# Side-chain and backbone recognition in a nanobody against a Mut7-C domain-containing protein

A surface that mixes hydrocarbon, charge and exposed backbone poses a difficult chemical problem, because a binder must cover the nonpolar groups without stranding the polar ones away from water. The site studied here, on a ubiquitin Mut7-C domain-containing protein from Desulfovibrionaceae, spread such a mixture across strand, helix and loops.

Target sequence: MSSVIHLRAFMDLADTFRKKNWSNPKEVEVQGEITGLELLALLGLPEEMVEVIFVNGKAFTPPLAVLTGGDRVALAPPGVPGPYRVLLGFKKMEG

Starting nanobody (VHH) sequence: EVQLVESGGGVVQPGGSLRLSCAASGFTFSDYAMSWVRQAPGKGPEWVSSILKNGAAKLYADSVKGRFTISRDNSKNTLYLQMNSLRPEDTALYYCARDSEGLFFYAYDVSSQGTLVTVSS

Modelled complex:
Amino acid sequence: MSSVIHLRAFMDLADTFRKKNWSNPKEVEVQGEITGLELLALLGLPEEMVEVIFVNGKAFTPPLAVLTGGDRVALAPPGVPGPYRVLLGFKKMEG
Amino acid sequence: EVQLVESGGGVVQPGGSLRLSCAASGFTFSDYAMSWVRQAPGKGPEWVSSILKNGAAKLYADSVKGRFTISRDNSKNTLYLQMNSLRPEDTALYYCARDSEGLFFYAYDVSSQGTLVTVSS
Repeated sequence: MSSVIHLRAFMDLADTFRKKNWSNPKEVEVQGEITGLELLALLGLPEEMVEVIFVNGKAFTPPLAVLTGGDRVALAPPGVPGPYRVLLGFKKMEG
Repeated sequence: EVQLVESGGGVVQPGGSLRLSCAASGFTFSDYAMSWVRQAPGKGPEWVSSILKNGAAKLYADSVKGRFTISRDNSKNTLYLQMNSLRPEDTALYYCARDSEGLFFYAYDVSSQGTLVTVSS
């Protein structure tokens, strides 16, 4: 049984979506679960372009993100403010 | 030798339907994400749709979303594109492409001739 995720791109990634003539948000059809890395492969985006994937408001790195139909998903490039990464436990606060 | 052979194209009236097939050989089909790409006369290639190797996710160009359906049958090494509600602007040479491992879907291993779809009244 398939459904859609609602995928939003932030910052420079929004421009990438525009250059690809993709709506933002864009619907991605998903059956079962996929990982963040599988999502990036489907979108044709190199891993280095996406540092964080937000799934329903929680932040994950792409290898750790798990996505299923109905999820609200956002992609953020490197340089997203550090508090979100620290607050959600993806990275420790380091100097 | 990697081979991709498309079929199912033809001439159809606006509003009609066609189902394209892409027979794959020479590689382990189930290890690769696959895409459909089309090229209208006098234009460059336009990506249409992509599907993960296990079929778990699909992505469509906004211009075809809701009208086209990509699918695959890994047991038959075959990729499909069901095209409904066809419009004159869908007229193009359609070919399937294997997404290169380690590259994104714009780096295709294309060794195919494509199948021509003509939508005209």

All structures were computed models, and the binding outcomes drawn from them were predictions, not measurements. Each mutant was built on, and compared with, the best design so far, called the template. Residues were numbered sequentially along each chain, not by an antibody scheme.

## 1. Leu103→Gly and Phe104→Tyr

Given Leu103→Gly and Phe104→Tyr in the binder's third complementarity-determining region (CDR3), the mutant was expected to surpass the starting design in binding, and became the template. Leu103 had made no stable contact, and Gly103 only grazed target Leu45 and Pro46. The ring at 104 moved from target Ala41 and Gly44 onto Pro46. Aromatic rings pack well against proline, and glycine may have eased the shift, but neither mutation could be credited alone.

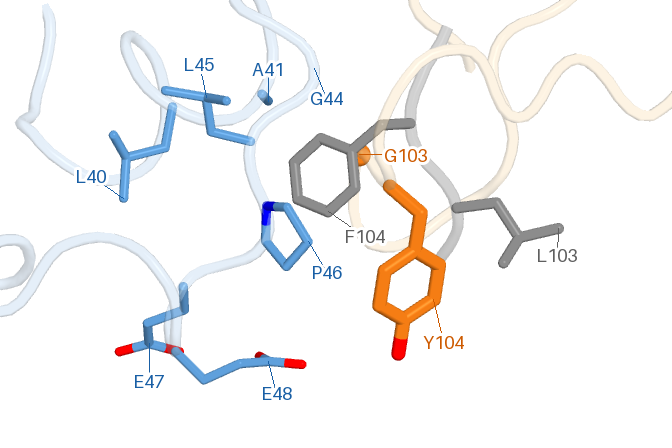
Leu103→Gly and Phe104→Tyr near target Ala41, Gly44 and Pro46, with old side chains gray, new ones orange and target residues blue. The close-ups each come from a single predicted structure, whose polar contacts are dashed; the text goes by what most predictions agree on, which may be fewer bonds.

## 2. Tyr104→Val

After Tyr104→Val, predicted affinity held about level, and the template was retained. Tyrosine had rested against target Pro46, whereas valine merely brushed Gly44 and Pro46. The ring's packing therefore seemed dispensable.

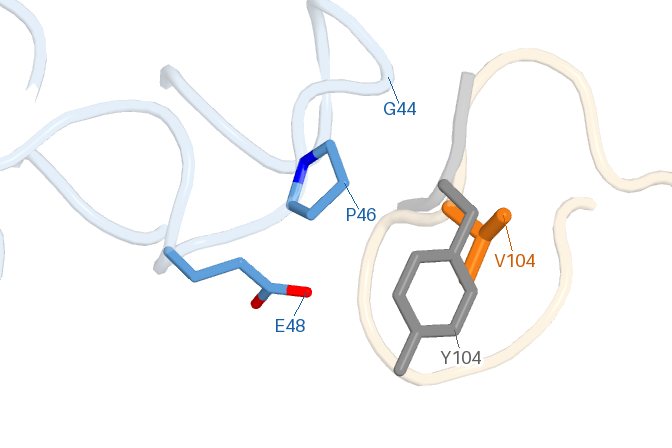
Tyr104→Val beside target Gly44, Pro46 and Glu48.

## 3. Ala57→Ser

The binder was altered by Ala57→Ser in CDR2, and its predicted grip was greatly loosened. The alanine methyl had sat against target Ile34, but the mutant could not be placed reliably on the target. A close, nonpolar contact may have offered neither room nor a hydrogen-bond partner for the hydroxyl.

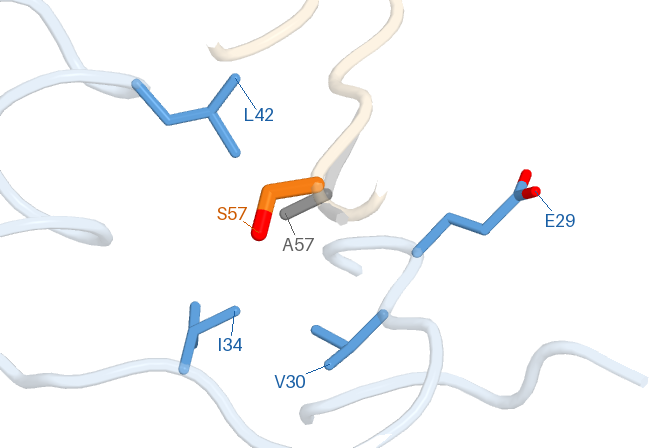
Ala57→Ser laid onto the template's pose, near target Val30, Ile34 and Leu42.

## 4. Ile51→Met and Lys58→Tyr

Given Ile51→Met and Lys58→Tyr, at either end of CDR2, the mutant was expected to fall short of the template in binding. Both residues at 51 only skimmed target Leu42. Tyr58 kept lysine's backbone hydrogen bond and packing with target Glu29 and also reached Gln31. Losing a positive charge beside the glutamate may have outweighed this extra contact, although the methionine could also have contributed.

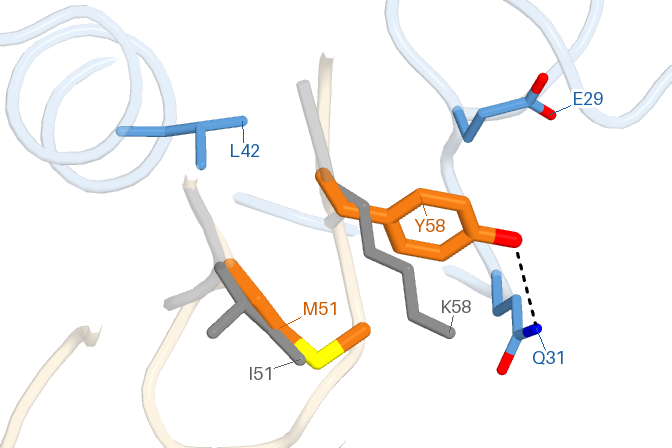
Ile51→Met and Lys58→Tyr with target Glu29, Gln31 and Leu42.

## 5. Gly102→Phe and Gly103→Leu

As a result of Gly102→Phe and Gly103→Leu in CDR3, predicted affinity decreased. Position 102, previously without a lasting partner, now lay against target Gly44, while 103 traded faint contacts with target Leu45 and Pro46 for others with Lys20 and Gly44. The contacts did not explain the decline, which perhaps reflected lost backbone freedom.

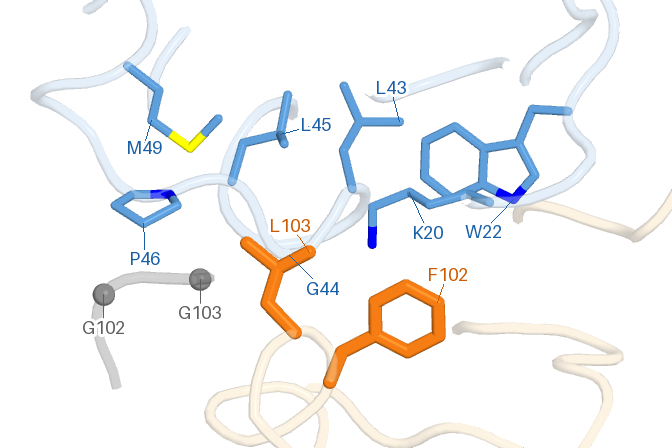
Gly102→Phe and Gly103→Leu near target Lys20, Gly44 and Pro46, with the template laid onto the new pose.

## 6. Lys58→Thr

The binder was altered by Lys58→Thr, and its modelled grip was thereby loosened. The backbone hydrogen bond to target Glu29 survived, but packing against that strand residue disappeared. New contacts from binder Phe105 to target Leu43 and Gly44 did not compensate. Short, neutral threonine probably complemented the glutamate less well than long, positive lysine.

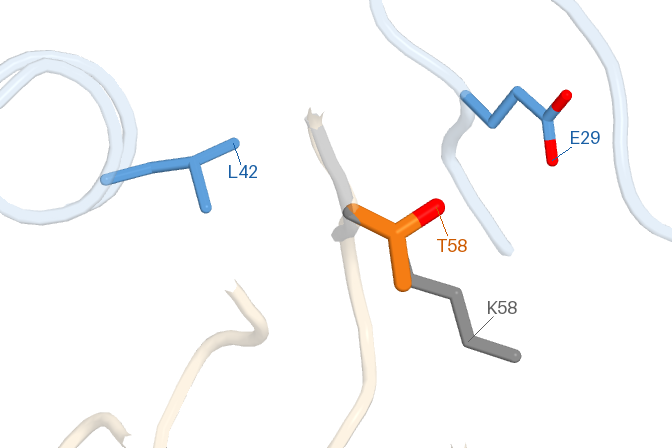
Lys58→Thr with target Glu29 and Leu42.

## 7. Leu52→Ala and Glu101→Asp

Given Leu52→Ala in CDR2 and Glu101→Asp in CDR3, binding was expected to fall far short of the template's. Leu52 had covered Glu38 and Leu42 on the target helix, whereas Glu101 had no persistent contact. No trustworthy complex emerged for the mutant. Lost hydrophobic cover was the likelier cause, though the mutations were not separated.

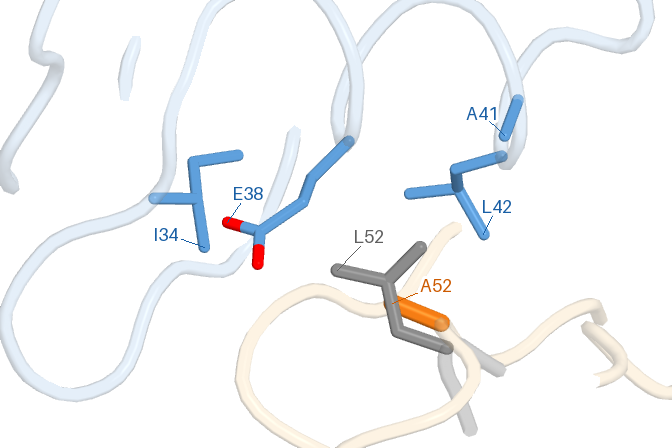
Leu52→Ala facing target Glu38, Ala41 and Leu42.

## 8. Leu59→Asp and Tyr104→Leu

As a result of Leu59→Asp and Tyr104→Leu, predicted affinity fell sharply, and the binding geometry became uncertain. Leu59, on the binder strand following CDR2, had nestled among target Trp22, Lys26, Val28, Leu42 and Leu43, a largely nonpolar setting where a carboxylate would be costly to bury. Because Tyr104, on target Pro46, had already tolerated replacement by valine, suspicion fell mainly on the aspartate.

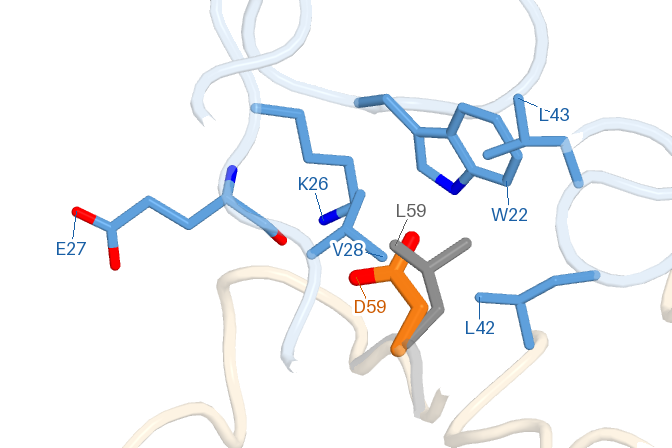
Leu59→Asp laid onto the template's pose, among target Trp22, Val28, Leu42 and Leu43.

## 9. Leu59→Gly and Gly103→Lys

The binder was altered by Leu59→Gly and Gly103→Lys, and its computed grip was severely loosened. No dependable complex was obtained. Glycine removed the side chain that had filled the target's hydrophobic pocket, while lysine added bulk and charge where Gly103 had lightly met target Leu45 and Pro46. An empty pocket was a plausible cause, but lysine could have shared the blame.

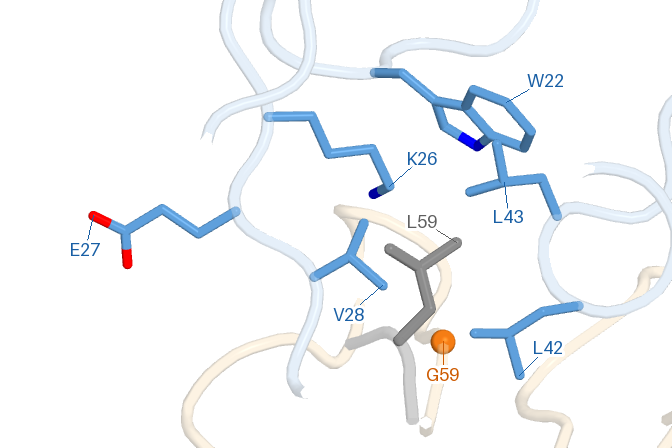
Leu59→Gly amid target Trp22, Lys26, Val28, Leu42 and Leu43.

## 10. Leu59→Trp

Given Leu59→Trp alone, the mutant was expected to bind far less well than the template. Leucine's contacts around target Trp22, Val28 and Leu43 gave way to an unresolved binding mode. Since tryptophan is also hydrophobic, the pocket apparently selected for size and shape as well as nonpolar character.

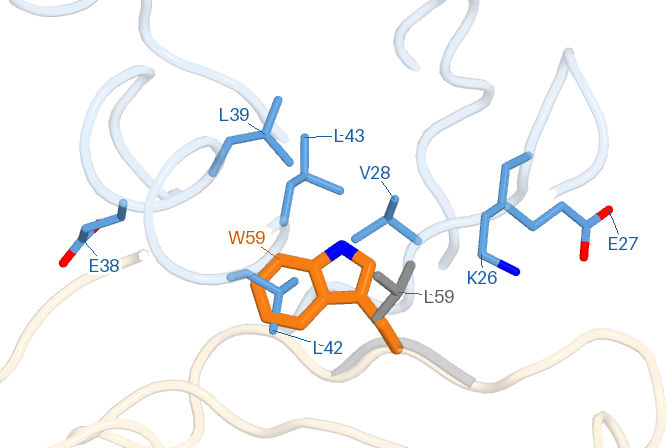
Leu59→Trp laid onto the template's pose, near target Val28, Leu39, Leu42 and Leu43.

## 11. Lys58→Ile

As a result of Lys58→Ile, computed affinity decreased. Isoleucine preserved the backbone bond to target Glu29 but no longer packed against it, while binder Phe105 gained contact with target Trp22. Aromatic, polar and aliphatic replacements had all lacked lysine's charge, suggesting an electrostatic preference. Lys58 had formed a salt bridge with Glu29 in the starting model, although this was not evident in the template.

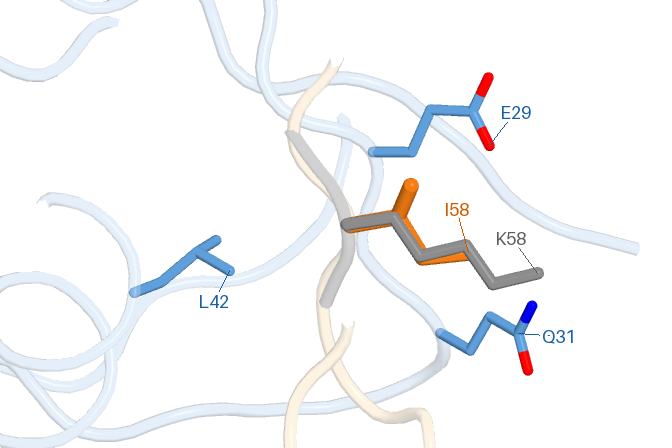
Lys58→Ile beside target Glu29, Gln31 and Leu42.

## 12. Ala57→Ile

The binder was altered by Ala57→Ile, and its predicted grip became much looser. Alanine had fitted against target Ile34, but the mutant found no convincing placement. With neighbouring binder residues 56 and 58 hydrogen-bonded to the target backbone, there was probably little room for a branched side chain, even a nonpolar one.

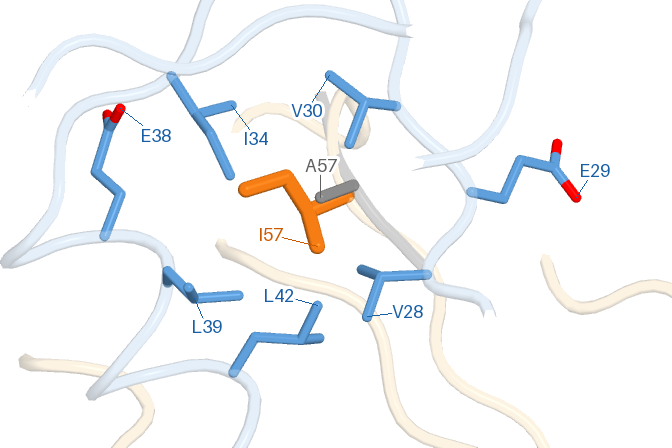
Ala57→Ile laid onto the template's pose, among target Val30, Ile34, Leu39 and Leu42.

## 13. Leu52→Tyr and Lys58→Tyr

Given Leu52→Tyr and Lys58→Tyr, the mutant was expected to fall far below the template in binding. The original residues had engaged target Glu38 and Leu42, and Glu29, respectively, but the new contacts could not be assigned reliably. Tyr58 had accompanied a milder loss in mutant 4, so a bulky ring crowding the helix from position 52 plausibly added to the damage.

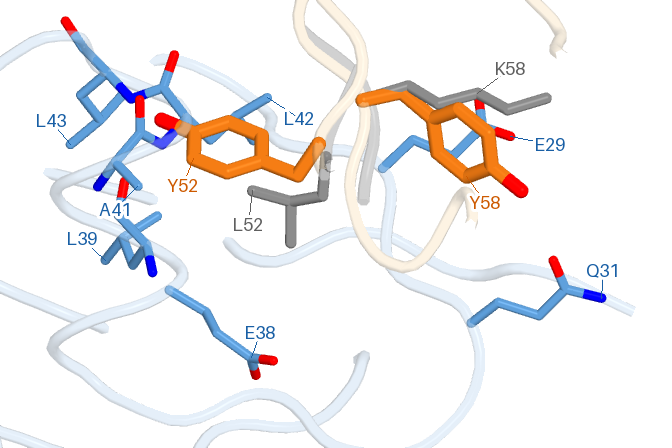
Leu52→Tyr and Lys58→Tyr laid onto the template's pose, near target Glu29, Glu38 and Leu42.

## 14. Ala33→Gln and Gly102→Ser

As a result of Ala33→Gln in CDR1 and Gly102→Ser in CDR3, predicted affinity increased greatly, and this mutant became the template. Neither original residue had engaged the target steadily. Gln33 hydrogen-bonded to the backbone of target Ala41 and Leu42, while Ser102 just reached Pro46. Carbonyls near the end of a helix often lack internal partners and can accept bonds from an amide. Glutamine was thus the likelier contributor, although it was not tested alone.

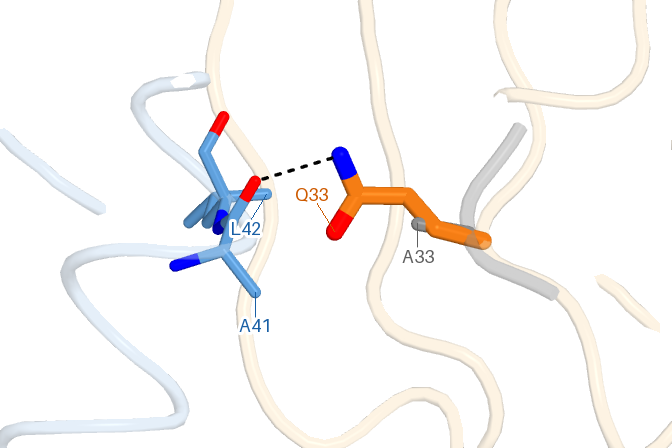
Ala33→Gln beside target Ala41 and Leu42.

## 15. Ala56→Glu and Phe105→Tyr

The binder was altered by Ala56→Glu in CDR2 and Phe105→Tyr in CDR3, and its modelled grip was loosened. Glu56 retained alanine's backbone bond with target Gln31 but brought a negative charge near target Glu38. Tyr105 leaned on target Pro46, whereas phenylalanine had lacked a stable contact. Repulsion may have outweighed the added packing.

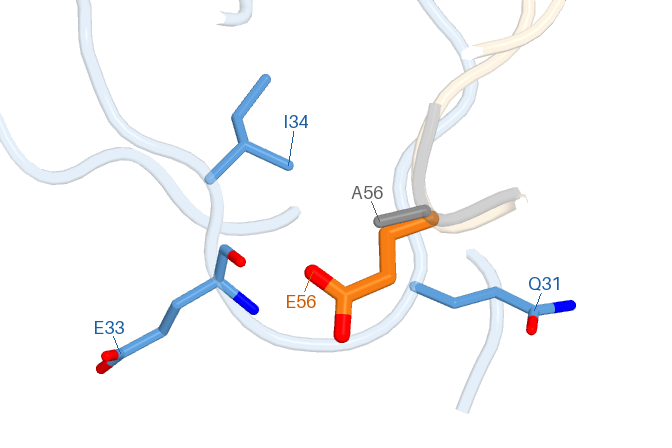
Ala56→Glu near target Gln31, Glu33 and Ile34.

## 16. Phe105→Gly

Given Phe105→Gly, the mutant was expected to surpass the template in binding, and replaced it. Phenylalanine had held no steady partner, whereas Gly105 formed a main-chain hydrogen bond with target Gly44, in the loop after the helix. Removing the side chain probably let CDR3 bend or approach closely enough to pair backbones.

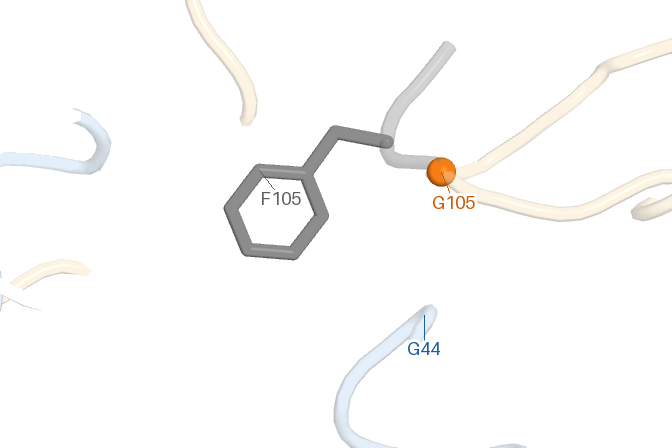
Phe105→Gly beside target Gly44, with the previous template laid onto the new pose.

## 17. Tyr104→Ile and Tyr106→Leu

After Tyr104→Ile and Tyr106→Leu in CDR3, predicted affinity roughly held, and the template was kept. Position 104 lost only glancing contacts with target Gly44, Pro46 and Glu48. Tyr106 had hydrogen-bonded to the backbone of target Leu42 and Leu43 and packed against both and Gly44, while leucine retained only the Gly44 contact. The contacts did not explain why this cost so little.

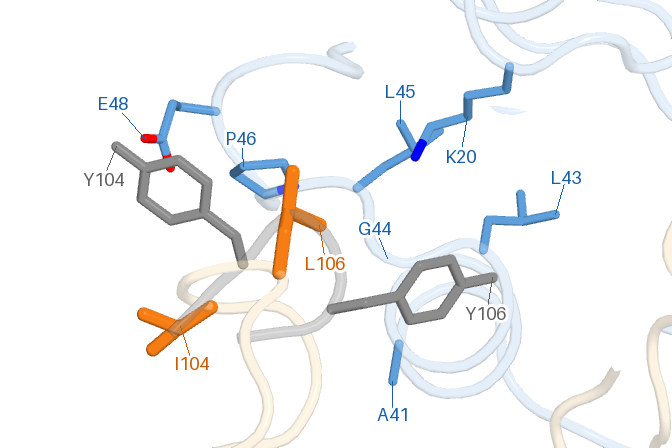
Tyr104→Ile and Tyr106→Leu near target Leu43, Gly44, Pro46 and Glu48.

## 18. Ser50→Val and Ala57→Tyr

The binder was altered by Ser50→Val, at the start of CDR2, and Ala57→Tyr, and its predicted grip was drastically loosened. Ser50 had scarcely reached target Leu42, Ala57 had abutted target Ile34, and the mutant yielded no credible complex. Crowding at 57 would agree with the serine and isoleucine results, though an effect of valine could not be excluded.

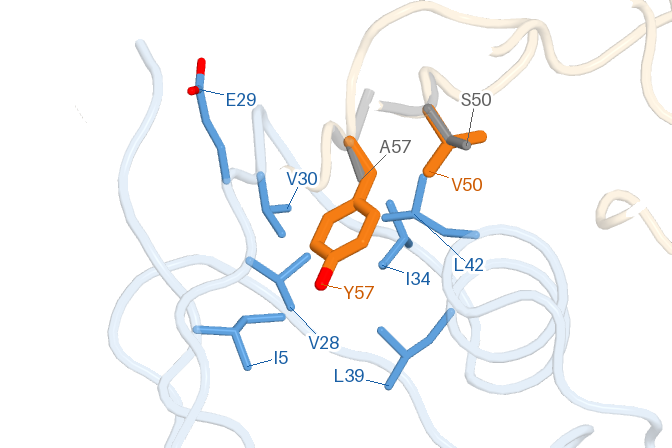
Ser50→Val and Ala57→Tyr laid onto the template's pose, near target Val30, Ile34 and Leu42.

## The preferred design and the demands of the site

Mutant 16 was the best design overall and was predicted to bind far better than the start. It carried Ala33→Gln, Gly102→Ser, Leu103→Gly, Phe104→Tyr and Phe105→Gly.

Final sequence: EVQLVESGGGVVQPGGSLRLSCAASGFTFSDYQMSWVRQAPGKGPEWVSSILKNGAAKLYADSVKGRFTISRDNSKNTLYLQMNSLRPEDTALYYCARDSESGYGYAYDVSSQGTLVTVSS

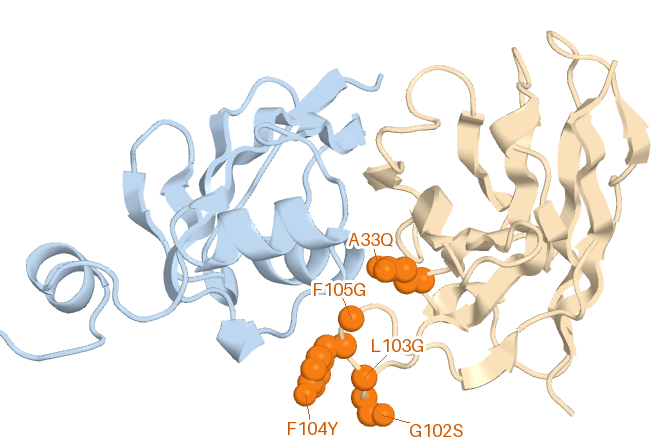
The final complex, with the target pale blue, the binder pale orange and side chains differing from the start as orange spheres.

The predictions favored a closely fitted nonpolar core on the binder: leucine at 59 in the pocket lined by target Trp22, Val28, Leu42 and Leu43, alanine at 57 against target Ile34, and probably leucine at 52 on the helix. Around it they favored backbone pairing through binder residues 56 and 58, with positive lysine at 58 beside target Glu29. Near the helix end they preferred hydrogen bonds to the target backbone, from glycine at 105 and apparently from glutamine at 33, which was tested only together with Ser102.

Binder positions 104 and 106 tolerated aliphatic replacements. The predictions argued against enlarging residue 57, placing a bulky ring at 59 or removing the charge at 58. On the less certain evidence of paired mutations, they also disfavored glycine or an acid at 59, resizing 52, an acid at 56, and large hydrophobic residues at both 102 and 103.